# Designing a Minibinder Against an Ester Cyclase from Nitrospirota

The target is an ester cyclase from Nitrospirota, possibly one domain of the full protein.

Target sequence: MKAIISRLWDEVWTLGKMDVISEIIDEKCVNHISGFPDLPGWDGLKGFVSLFRSAFPDIKFTIADQIEERDKVATRWIAKGTHKGELMGIAPTGRIVTVEGITIYRFDNNKGVEAWTSWDGAGLMKKLTM

Starting binder sequence: ESEAQRILKQAYRDLDDAESEDELLDILVYAFRQLAYIYALYVGKNGKNGDEEEKEYIKFLRELFKGIVKKYQRRMREMQRERRRRQ

Co-folded model of the target and the binder:
Amino acid sequence: MKAIISRLWDEVWTLGKMDVISEIIDEKCVNHISGFPDLPGWDGLKGFVSLFRSAFPDIKFTIADQIEERDKVATRWIAKGTHKGELMGIAPTGRIVTVEGITIYRFDNNKGVEAWTSWDGAGLMKKLTM
Amino acid sequence: ESEAQRILKQAYRDLDDAESEDELLDILVYAFRQLAYIYALYVGKNGKNGDEEEKEYIKFLRELFKGIVKKYQRRMREMQRERRRRQ
């Protein structure tokens, strides 16, 4: 399970390999992100990744820790990037940002079927609008 | 009028009534999350085949959010000036 889901951060987020999503995530996977409405399936996840990759084209995720228990994997990740693209009307600031987060995936049949993510969106917004 | 439009317009008005820098930031973050959700749905559906109505809708929401950011920054500067005068 750890090796399967690590491809989300290493290949999808960092390298932009969107086709990997359907290999490791179930089509009906529910994505719970703190403070957001639930993102549905592959399309919701692809859209979220694309939004941030367009604003931070050099984004790199590092897996800081992983814990596996029963049908769940918790990943503590660190994302770093340079604000070089527009983020929904916020003009590029050129600032280098680092954001930390935790994502828990529940697995069924070797695919993620439900996810819970918490990350510091307030810290990001504060830094980009100083 | 869509739910996203109502939320962003309300956030714009709420910035006038905020009483702290933390409250201003909370309003900005809430508006950001709502728009990011809609943007993700639109992009994830491959622009839903490039429908012109959807493109104009997303453009409209982005302009509302730009206004929110501008007002947030103005209100933040006002509060920082007030804090300095009290010191």

Every structure and outcome below is computed, not measured: a structure prediction model scores the modelled interface of each variant, and changes in binding are read from that score.

## Helix 2 across the target's F36, F52 and M88

The first candidate carries four mutations. Three are in binder helix 2: F32→L, at a residue that touches the target's F52, L87, M88 and M125; A36→V, beside target F36 and M88; and A40→E, against target G47 and F48. The fourth, R62→Q in helix 3, replaces an arginine that forms a salt bridge with target E86 and lies against M88 and G89. The candidate is predicted to be strongly deleterious, and the starting design remains the current lead. The model no longer places the complex with confidence, so no new contacts can be read. Losing an aromatic ring and a positive charge together may contribute, but the four effects cannot be separated.

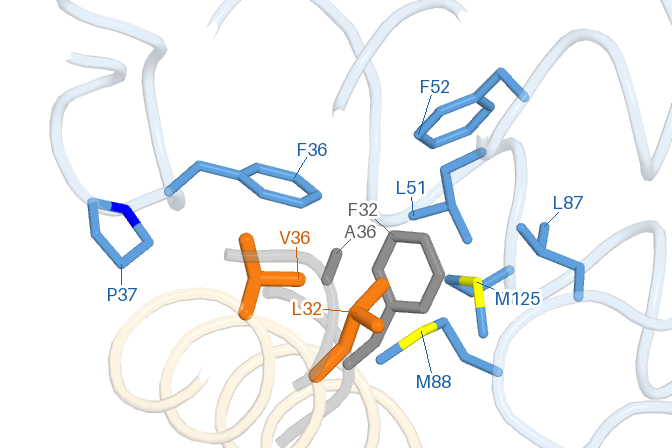
Close-up of F32→L and A36→V with target residues F36, P37, L51, F52, L87, M88 and M125; the old side chains are gray, the new ones orange and the target's residues blue. Dashes in these pictures mark polar contacts in a single prediction; only those that persist from model to model count as bonds in the text.

The next candidate combines R33→Y, L35→F and V43→L in helix 2 with Q87→R at the C-terminal end. In the current lead, R33 lies on target G35 and F36, L35 on M88 and V43 on G47, while Q87 has no lasting contact. The set is predicted to be neutral, and the lead stands. Y33 extends to target W119 and G121, F35 keeps M88, and L43 adds S50 and L51; R87 remains idle. Binder R62, however, loses its contact with M88, which may offset some of the added hydrophobic surface.

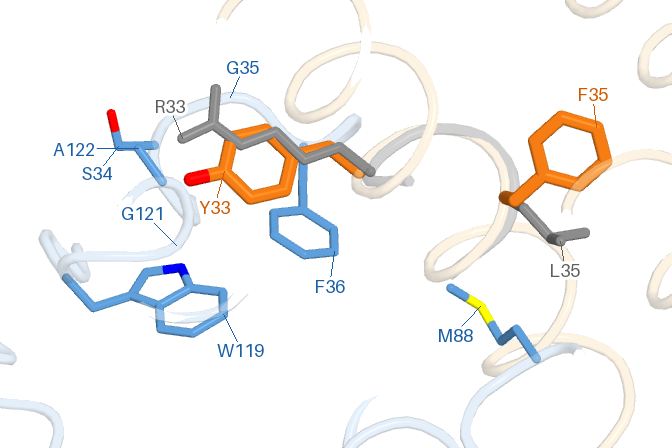
Close-up of R33→Y and L35→F with target residues S34, G35, F36, M88, W119, G121 and A122.

Another candidate brings A36→Y, V43→S and G44→L in helix 2 together with R62→L in helix 3. A36 touches target F36 and M88, V43 touches G47, G44 only grazes D43 and G47, and R62 holds E86. Computed binding drops sharply, so the lead is unchanged. Y36 reaches F36, F48, L51 and M88, and L44 finds P40, but S43 touches nothing lasting and L62 keeps only M88. Binder F32, Y37 and Y39 each lose a target contact. The bulk of Y36 may crowd its neighbours, though the lost salt bridge is an equally plausible cause.

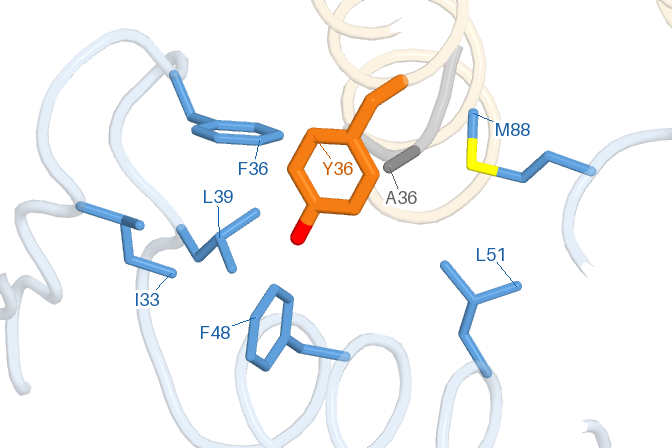
Close-up of A36→Y with target residues I33, F36, L39, F48, L51 and M88.

V29→I, A40→P and L41→A in helix 2 are tested with F65→H in helix 3. V29 sits on target A122 and M125, A40 on G47 and F48, L41 on P40, and F65 on I90. This candidate falls far behind in the prediction and is not carried forward. I29 keeps its contacts and H65 hydrogen-bonds to the backbone of M88, but P40 and A41 lose theirs and the whole binder shifts. Proline is poorly tolerated inside a helix, so A40→P is a likely contributor, though not an isolated one.

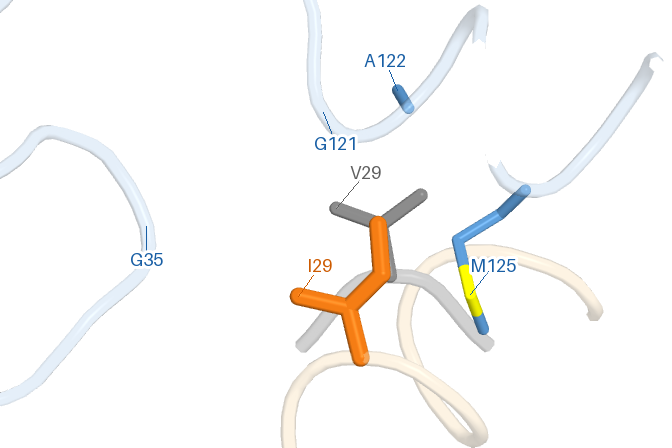
Close-up of V29→I with target residues G35, G121, A122 and M125.

## The two helices near K126 and T129

Here L25→Y and Y37→L in helix 2 join V69→Y and Y72→T in helix 3. L25 rests on target K126, Y37 on P37 and L39, and Y72 on T129, while V69 makes only marginal contact with I90 and T129. The candidate is predicted to be deleterious, leaving the lead in place. Y25 gains hydrogen bonds to the backbone of A122 and K126, L37 keeps both its partners, and Y69 takes up T129, which T72 no longer reaches. Binder V29, L35 and A36 also lose contacts with M125, M88 and F36 respectively; this loss of hydrophobic contact may outweigh the new hydrogen bonds.

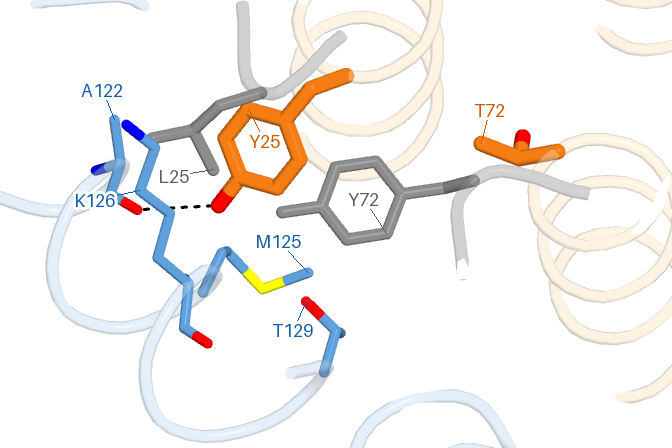
Close-up of L25→Y and Y72→T with target residues A122, M125, K126 and T129.

The following candidate has L25→Q and A40→F in helix 2, and R62→L and Q73→S in helix 3. L25 touches target K126, A40 touches G47 and F48, R62 pairs with E86, and Q73 hydrogen-bonds to the backbone of T129. A large predicted loss follows, and the lead stays. The complex is again not placed with confidence, so the new side chains cannot be assigned contacts. Phenylalanine is much larger than alanine and may not fit at position 40, but three other changes accompany it.

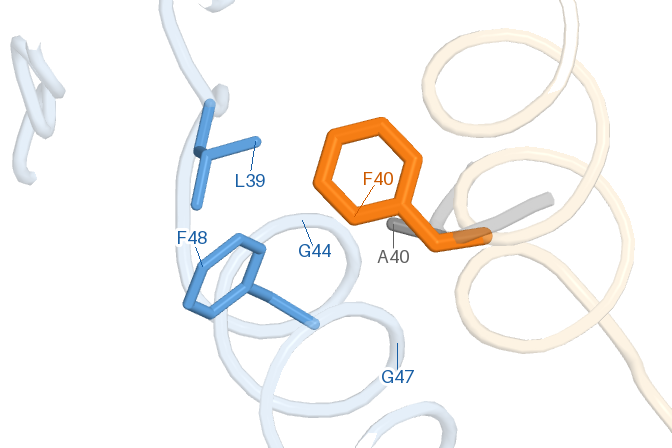
Close-up of A40→F with target residues L39, G44, G47 and F48.

## The loop around G35 and P37, and the neighbouring core

R33→G and Q34→N are neighbours in helix 2. R33 lies along target G35 and F36, and Q34 lightly meets G35 and P37. Computed binding is essentially unchanged, and the lead is retained. G33 and N34 keep only faint contacts, while binder L25 gains A122 and F32 gains F36. The arginine side chain therefore seems to contribute little here, perhaps because neither G35 nor F36 offers an opposite charge.

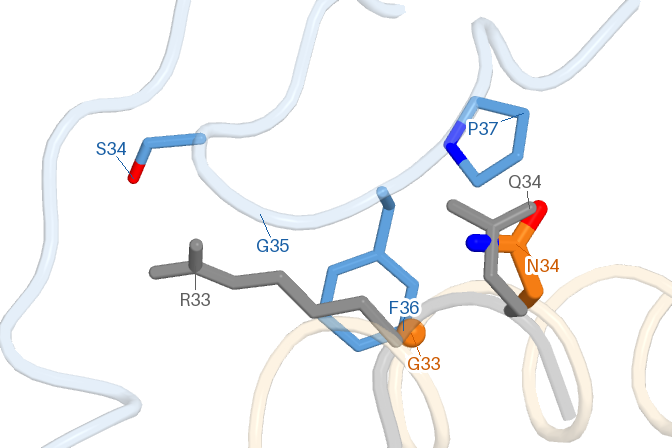
Close-up of R33→G and Q34→N with target residues S34, G35, F36 and P37.

F32→I is paired with G44→S, both in helix 2. F32 spans target F52, L87, M88 and M125; G44 only skims D43 and G47. The pair is predicted to be strongly deleterious, and the lead does not change. No trustworthy placement remains from which to read contacts. Isoleucine is hydrophobic but lacks an aromatic ring, which may matter among these residues, although G44→S is not ruled out.

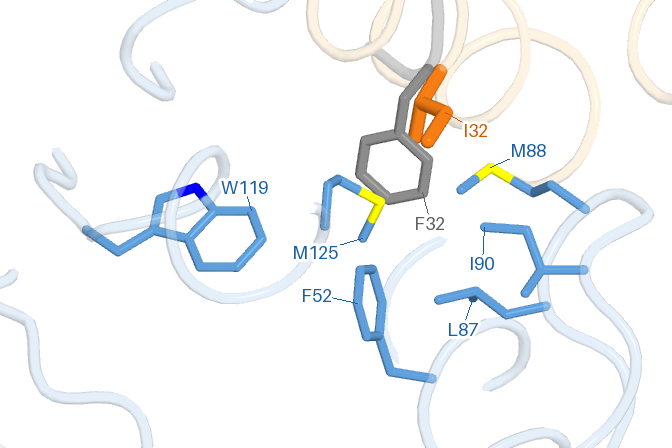
Close-up of F32→I with target residues F52, L87, M88, I90, W119 and M125.

A40→E, L41→V, V43→L and K45→R fall along the second half of helix 2. A40 meets target G47 and F48, L41 meets P40, V43 meets G47, and K45 has slight contact with D43. This candidate comes out behind in the prediction, so the lead holds. E40 touches L39, G47, F48 and L51, and L43 touches S50 and L51, but V41 and R45 have no lasting contact. Placing a negative charge among L39, F48 and L51 is a plausible cost.

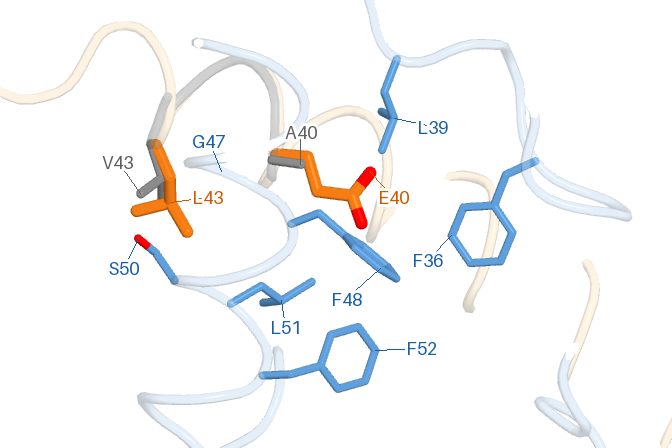
Close-up of A40→E and V43→L with target residues F36, L39, G47, F48, S50, L51 and F52.

Q34→V and Y37→S return to the target's loop. Q34 has faint contact with G35 and P37, while Y37 covers P37 and L39. The prediction shows a loss, and neither mutation is kept. V34 has no lasting contact and S37 retains only P37. Serine is small and polar, so it probably covers this hydrophobic patch less well than tyrosine.

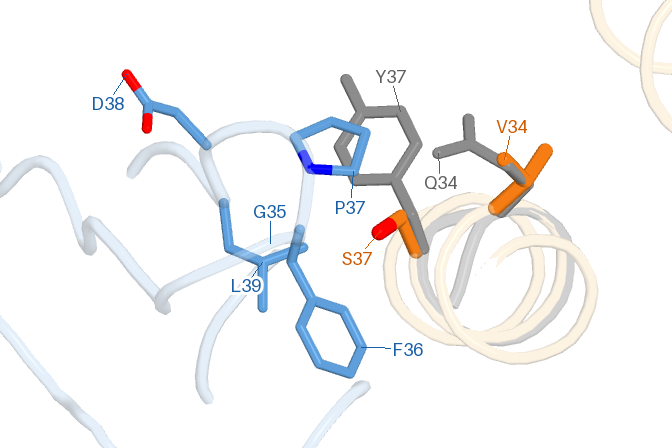
Close-up of Y37→S and Q34→V with target residues G35, F36, P37, D38 and L39.

V29→A in helix 2 is combined with K66→R in helix 3. V29 sits on target A122 and M125, and K66 on G89. The pair is predicted to be neutral, and the lead remains as before. A29 gives up M125, while R66 forms a salt bridge with E86 and hydrogen-bonds to the backbone of G89. The added polar contacts may compensate for the smaller side chain.

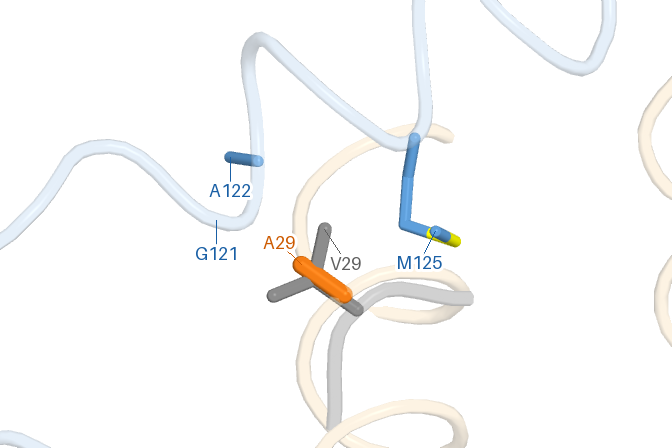
Close-up of V29→A with target residues G121, A122 and M125.

F32→M and Y39→F are both in helix 2. F32 contacts target F52, L87, M88 and M125; Y39 contacts L51 and M88. Computed binding goes down, and the lead is kept. M32 holds M88 and M125 and adds G121, but loses F52 and L87. F39 preserves both of its contacts, so the loss of the ring at position 32 is the likelier cause, though not a proven one.

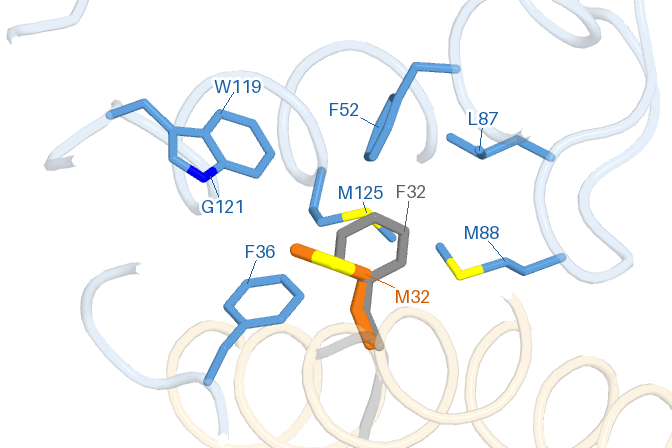
Close-up of F32→M with target residues F36, F52, L87, M88, W119, G121 and M125.

Next come F32→N, R33→S and G44→Q in helix 2, with Y72→F in helix 3. F32 has the same four target partners, R33 lies on G35 and F36, G44 grazes D43 and G47, and Y72 touches T129. The predicted loss is large, and the lead is unaltered. N32 keeps only M125, S33 hydrogen-bonds to the backbone of G35, Q44 meets D43, and F72 adds M130. A polar amide is a poor substitute for an aromatic ring beside F52 and L87, which may explain much of the loss.

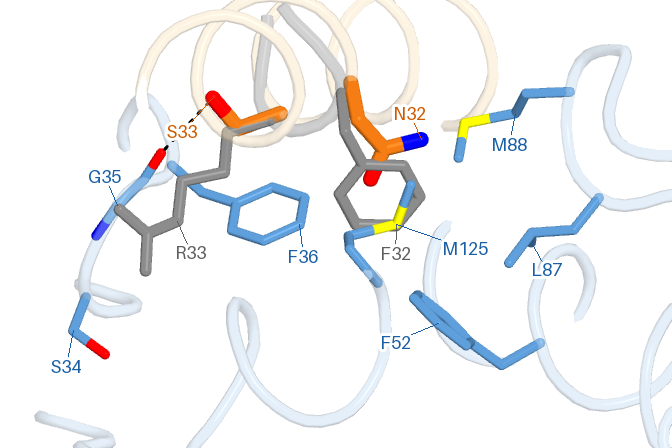
Close-up of F32→N and R33→S with target residues S34, G35, F36, F52, L87, M88 and M125.

## Positions 35, 39 and 43 beside M88, L51 and G47

L35→I and Y39→F lie one turn apart in helix 2. L35 touches target M88, and Y39 touches L51 and M88. The pair is predicted to be beneficial, and both mutations enter the new current lead. I35 and F39 keep their partners, while binder F32 gains W119 but loses L87, and F65 gains M88. Removing the tyrosine's hydroxyl beside L51 and M88 may help, but the pair does not show which mutation matters more.

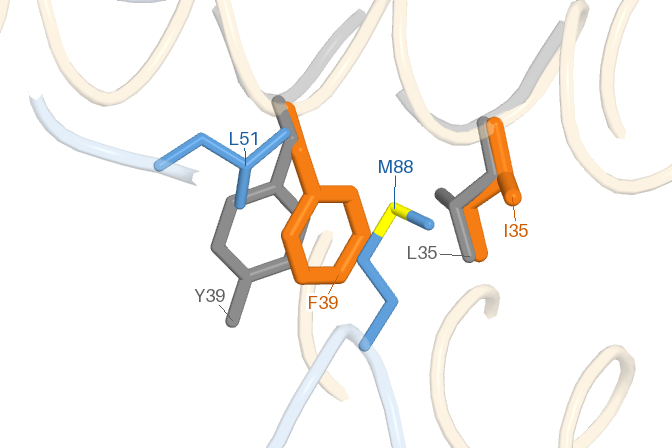
Close-up of Y39→F and L35→I with target residues L51 and M88.

To this lead are added R33→G, A36→G, V43→I and N46→Y, all in helix 2. R33 lies on target G35 and F36, A36 on F36 and M88, and V43 on G47; N46 has no lasting contact. The candidate comes out ahead in the prediction, and all four mutations are carried forward. G33 and G36 retain only light contacts, I43 adds L51, and Y46 still touches nothing lasting. Binder F32 also gains F36 and L87. The larger hydrophobic side chain of I43 may contribute, but its effect is not isolated.

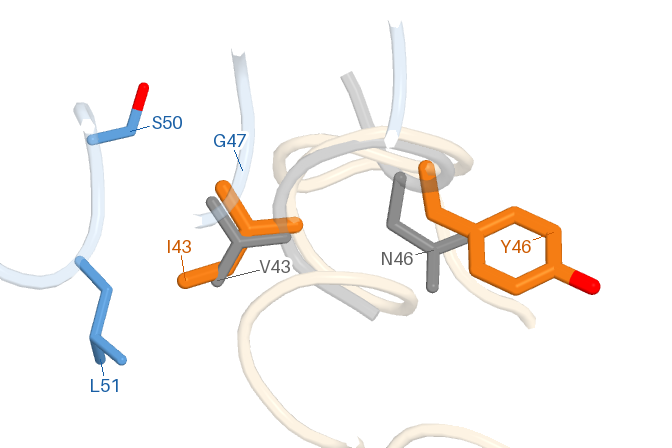
Close-up of V43→I and N46→Y with target residues G47, S50 and L51.

Y37→V in helix 2 is joined by F65→Y in helix 3. In the new lead, Y37 touches target P37, D38 and L39, and F65 touches M88 and I90. The pair is predicted to be deleterious, and the lead stands. V37 trades D38 for F36, Y65 trades M88 for M125, and binder F32 loses W119. Contacts are both won and lost, so they do not clearly explain the result.

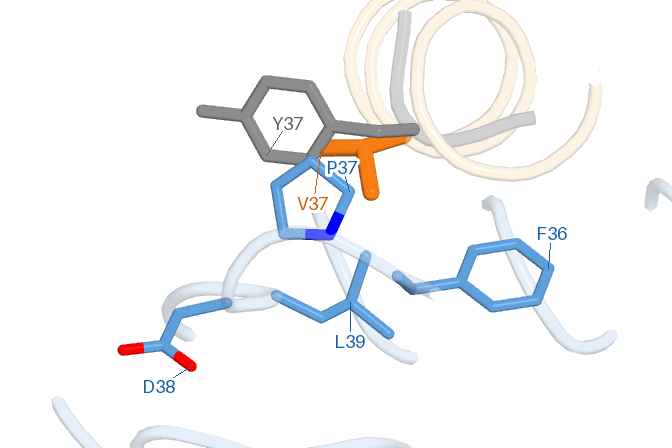
Close-up of Y37→V with target residues F36, P37, D38 and L39.

A40→L and I43→A exchange a small and a large side chain within helix 2. A40 touches target G47 and F48; I43 touches G47 and L51. Computed binding falls steeply, and the lead is unchanged. L40 adds L51, but A43 has no lasting contact, and binder F32, Q34 and F39 lose W119, P37 and L51 respectively. Extra bulk at 40 and missing bulk at 43 could both contribute.

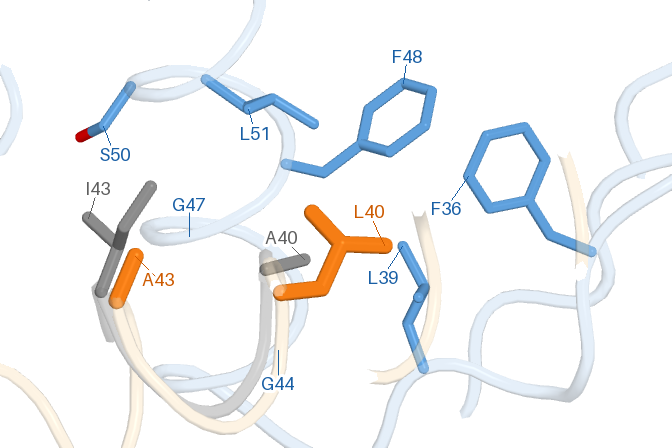
Close-up of A40→L and I43→A with target residues F36, L39, G44, G47, F48, S50 and L51.

L28→M, V29→A, I35→M and F39→N are again all in helix 2. L28 touches target M125, V29 touches A122 and M125, I35 touches M88, and F39 touches L51 and M88. The candidate is predicted to be deleterious and is set aside. M28, M35 and N39 keep their partners, whereas A29 loses M125. Elsewhere, binder F32 loses W119 and R62 loses its salt bridge with E86. The polar amide of N39 suits L51 and M88 poorly, which may be part of the cause.

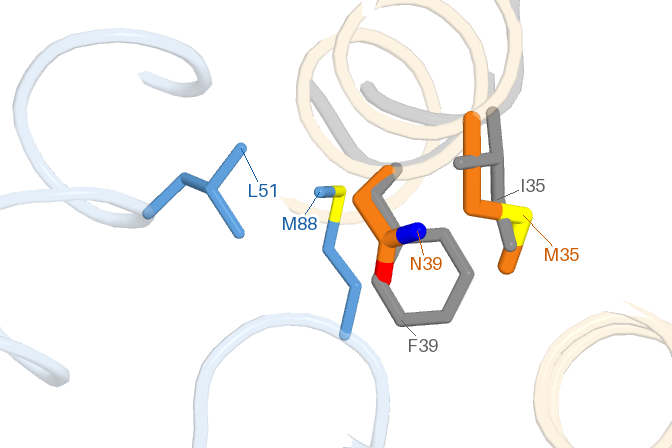
Close-up of F39→N and I35→M with target residues L51 and M88.

## The best design and what this target wants

The overall best design is the starting binder with R33→G, L35→I, A36→G, Y39→F, V43→I and N46→Y. It is predicted to bind better than the start, and its modelled interface is confident.

Final binder sequence: ESEAQRILKQAYRDLDDAESEDELLDILVYAFGQIGYIFALYIGKYGKNGDEEEKEYIKFLRELFKGIVKKYQRRMREMQRERRRRQ

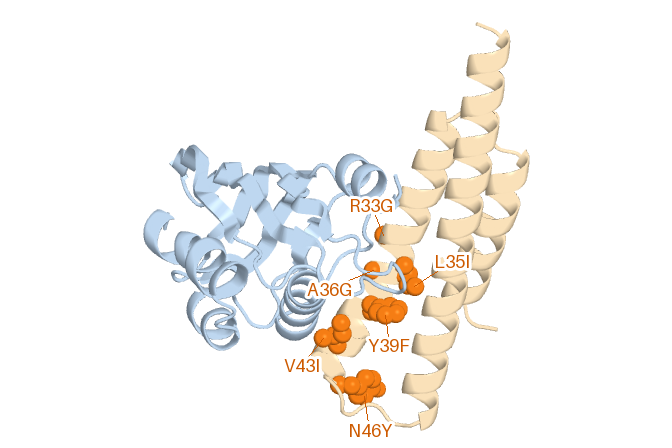
The whole final complex, with the target in pale blue, the binder in pale orange and the side chains that differ from the start as orange spheres.

The predictions favor a mostly hydrophobic helix 2 laid across the target's F36, L51, F52, M88 and M125. Position 32 appears to want phenylalanine: candidates with leucine, isoleucine, methionine or asparagine there all fall behind, though always alongside other mutations. Position 39 accepts phenylalanine in the best design, while the candidate with asparagine loses ground. At position 35, isoleucine appears in the best design and phenylalanine in a neutral set, so the requirement seems to be hydrophobic rather than exact. Tyrosine remains the favored choice at 37, against target P37 and L39, since the sets with leucine, serine or valine all do worse.

Size matters where the helix runs close to the target. Alanine at 40 is best left alone: glutamate, proline, phenylalanine and leucine all appear in losing candidates. Position 36 accepts glycine, whereas the sets with valine or tyrosine fare much worse. Position 43 favors a branched hydrophobic side chain such as isoleucine; serine and alanine appear in large losses, and leucine gives mixed results.

In helix 3, R62 is worth keeping opposite target E86, since every candidate that replaces it loses heavily, though never through that change alone. Position 33 is more permissive, with glycine and tyrosine both found in neutral sets. The predictions therefore advise against polar or charged groups in the hydrophobic center, added bulk at 36 and 40, and loss of the positive charge facing E86. Because most mutations were tested together, these remain preferences to test one at a time.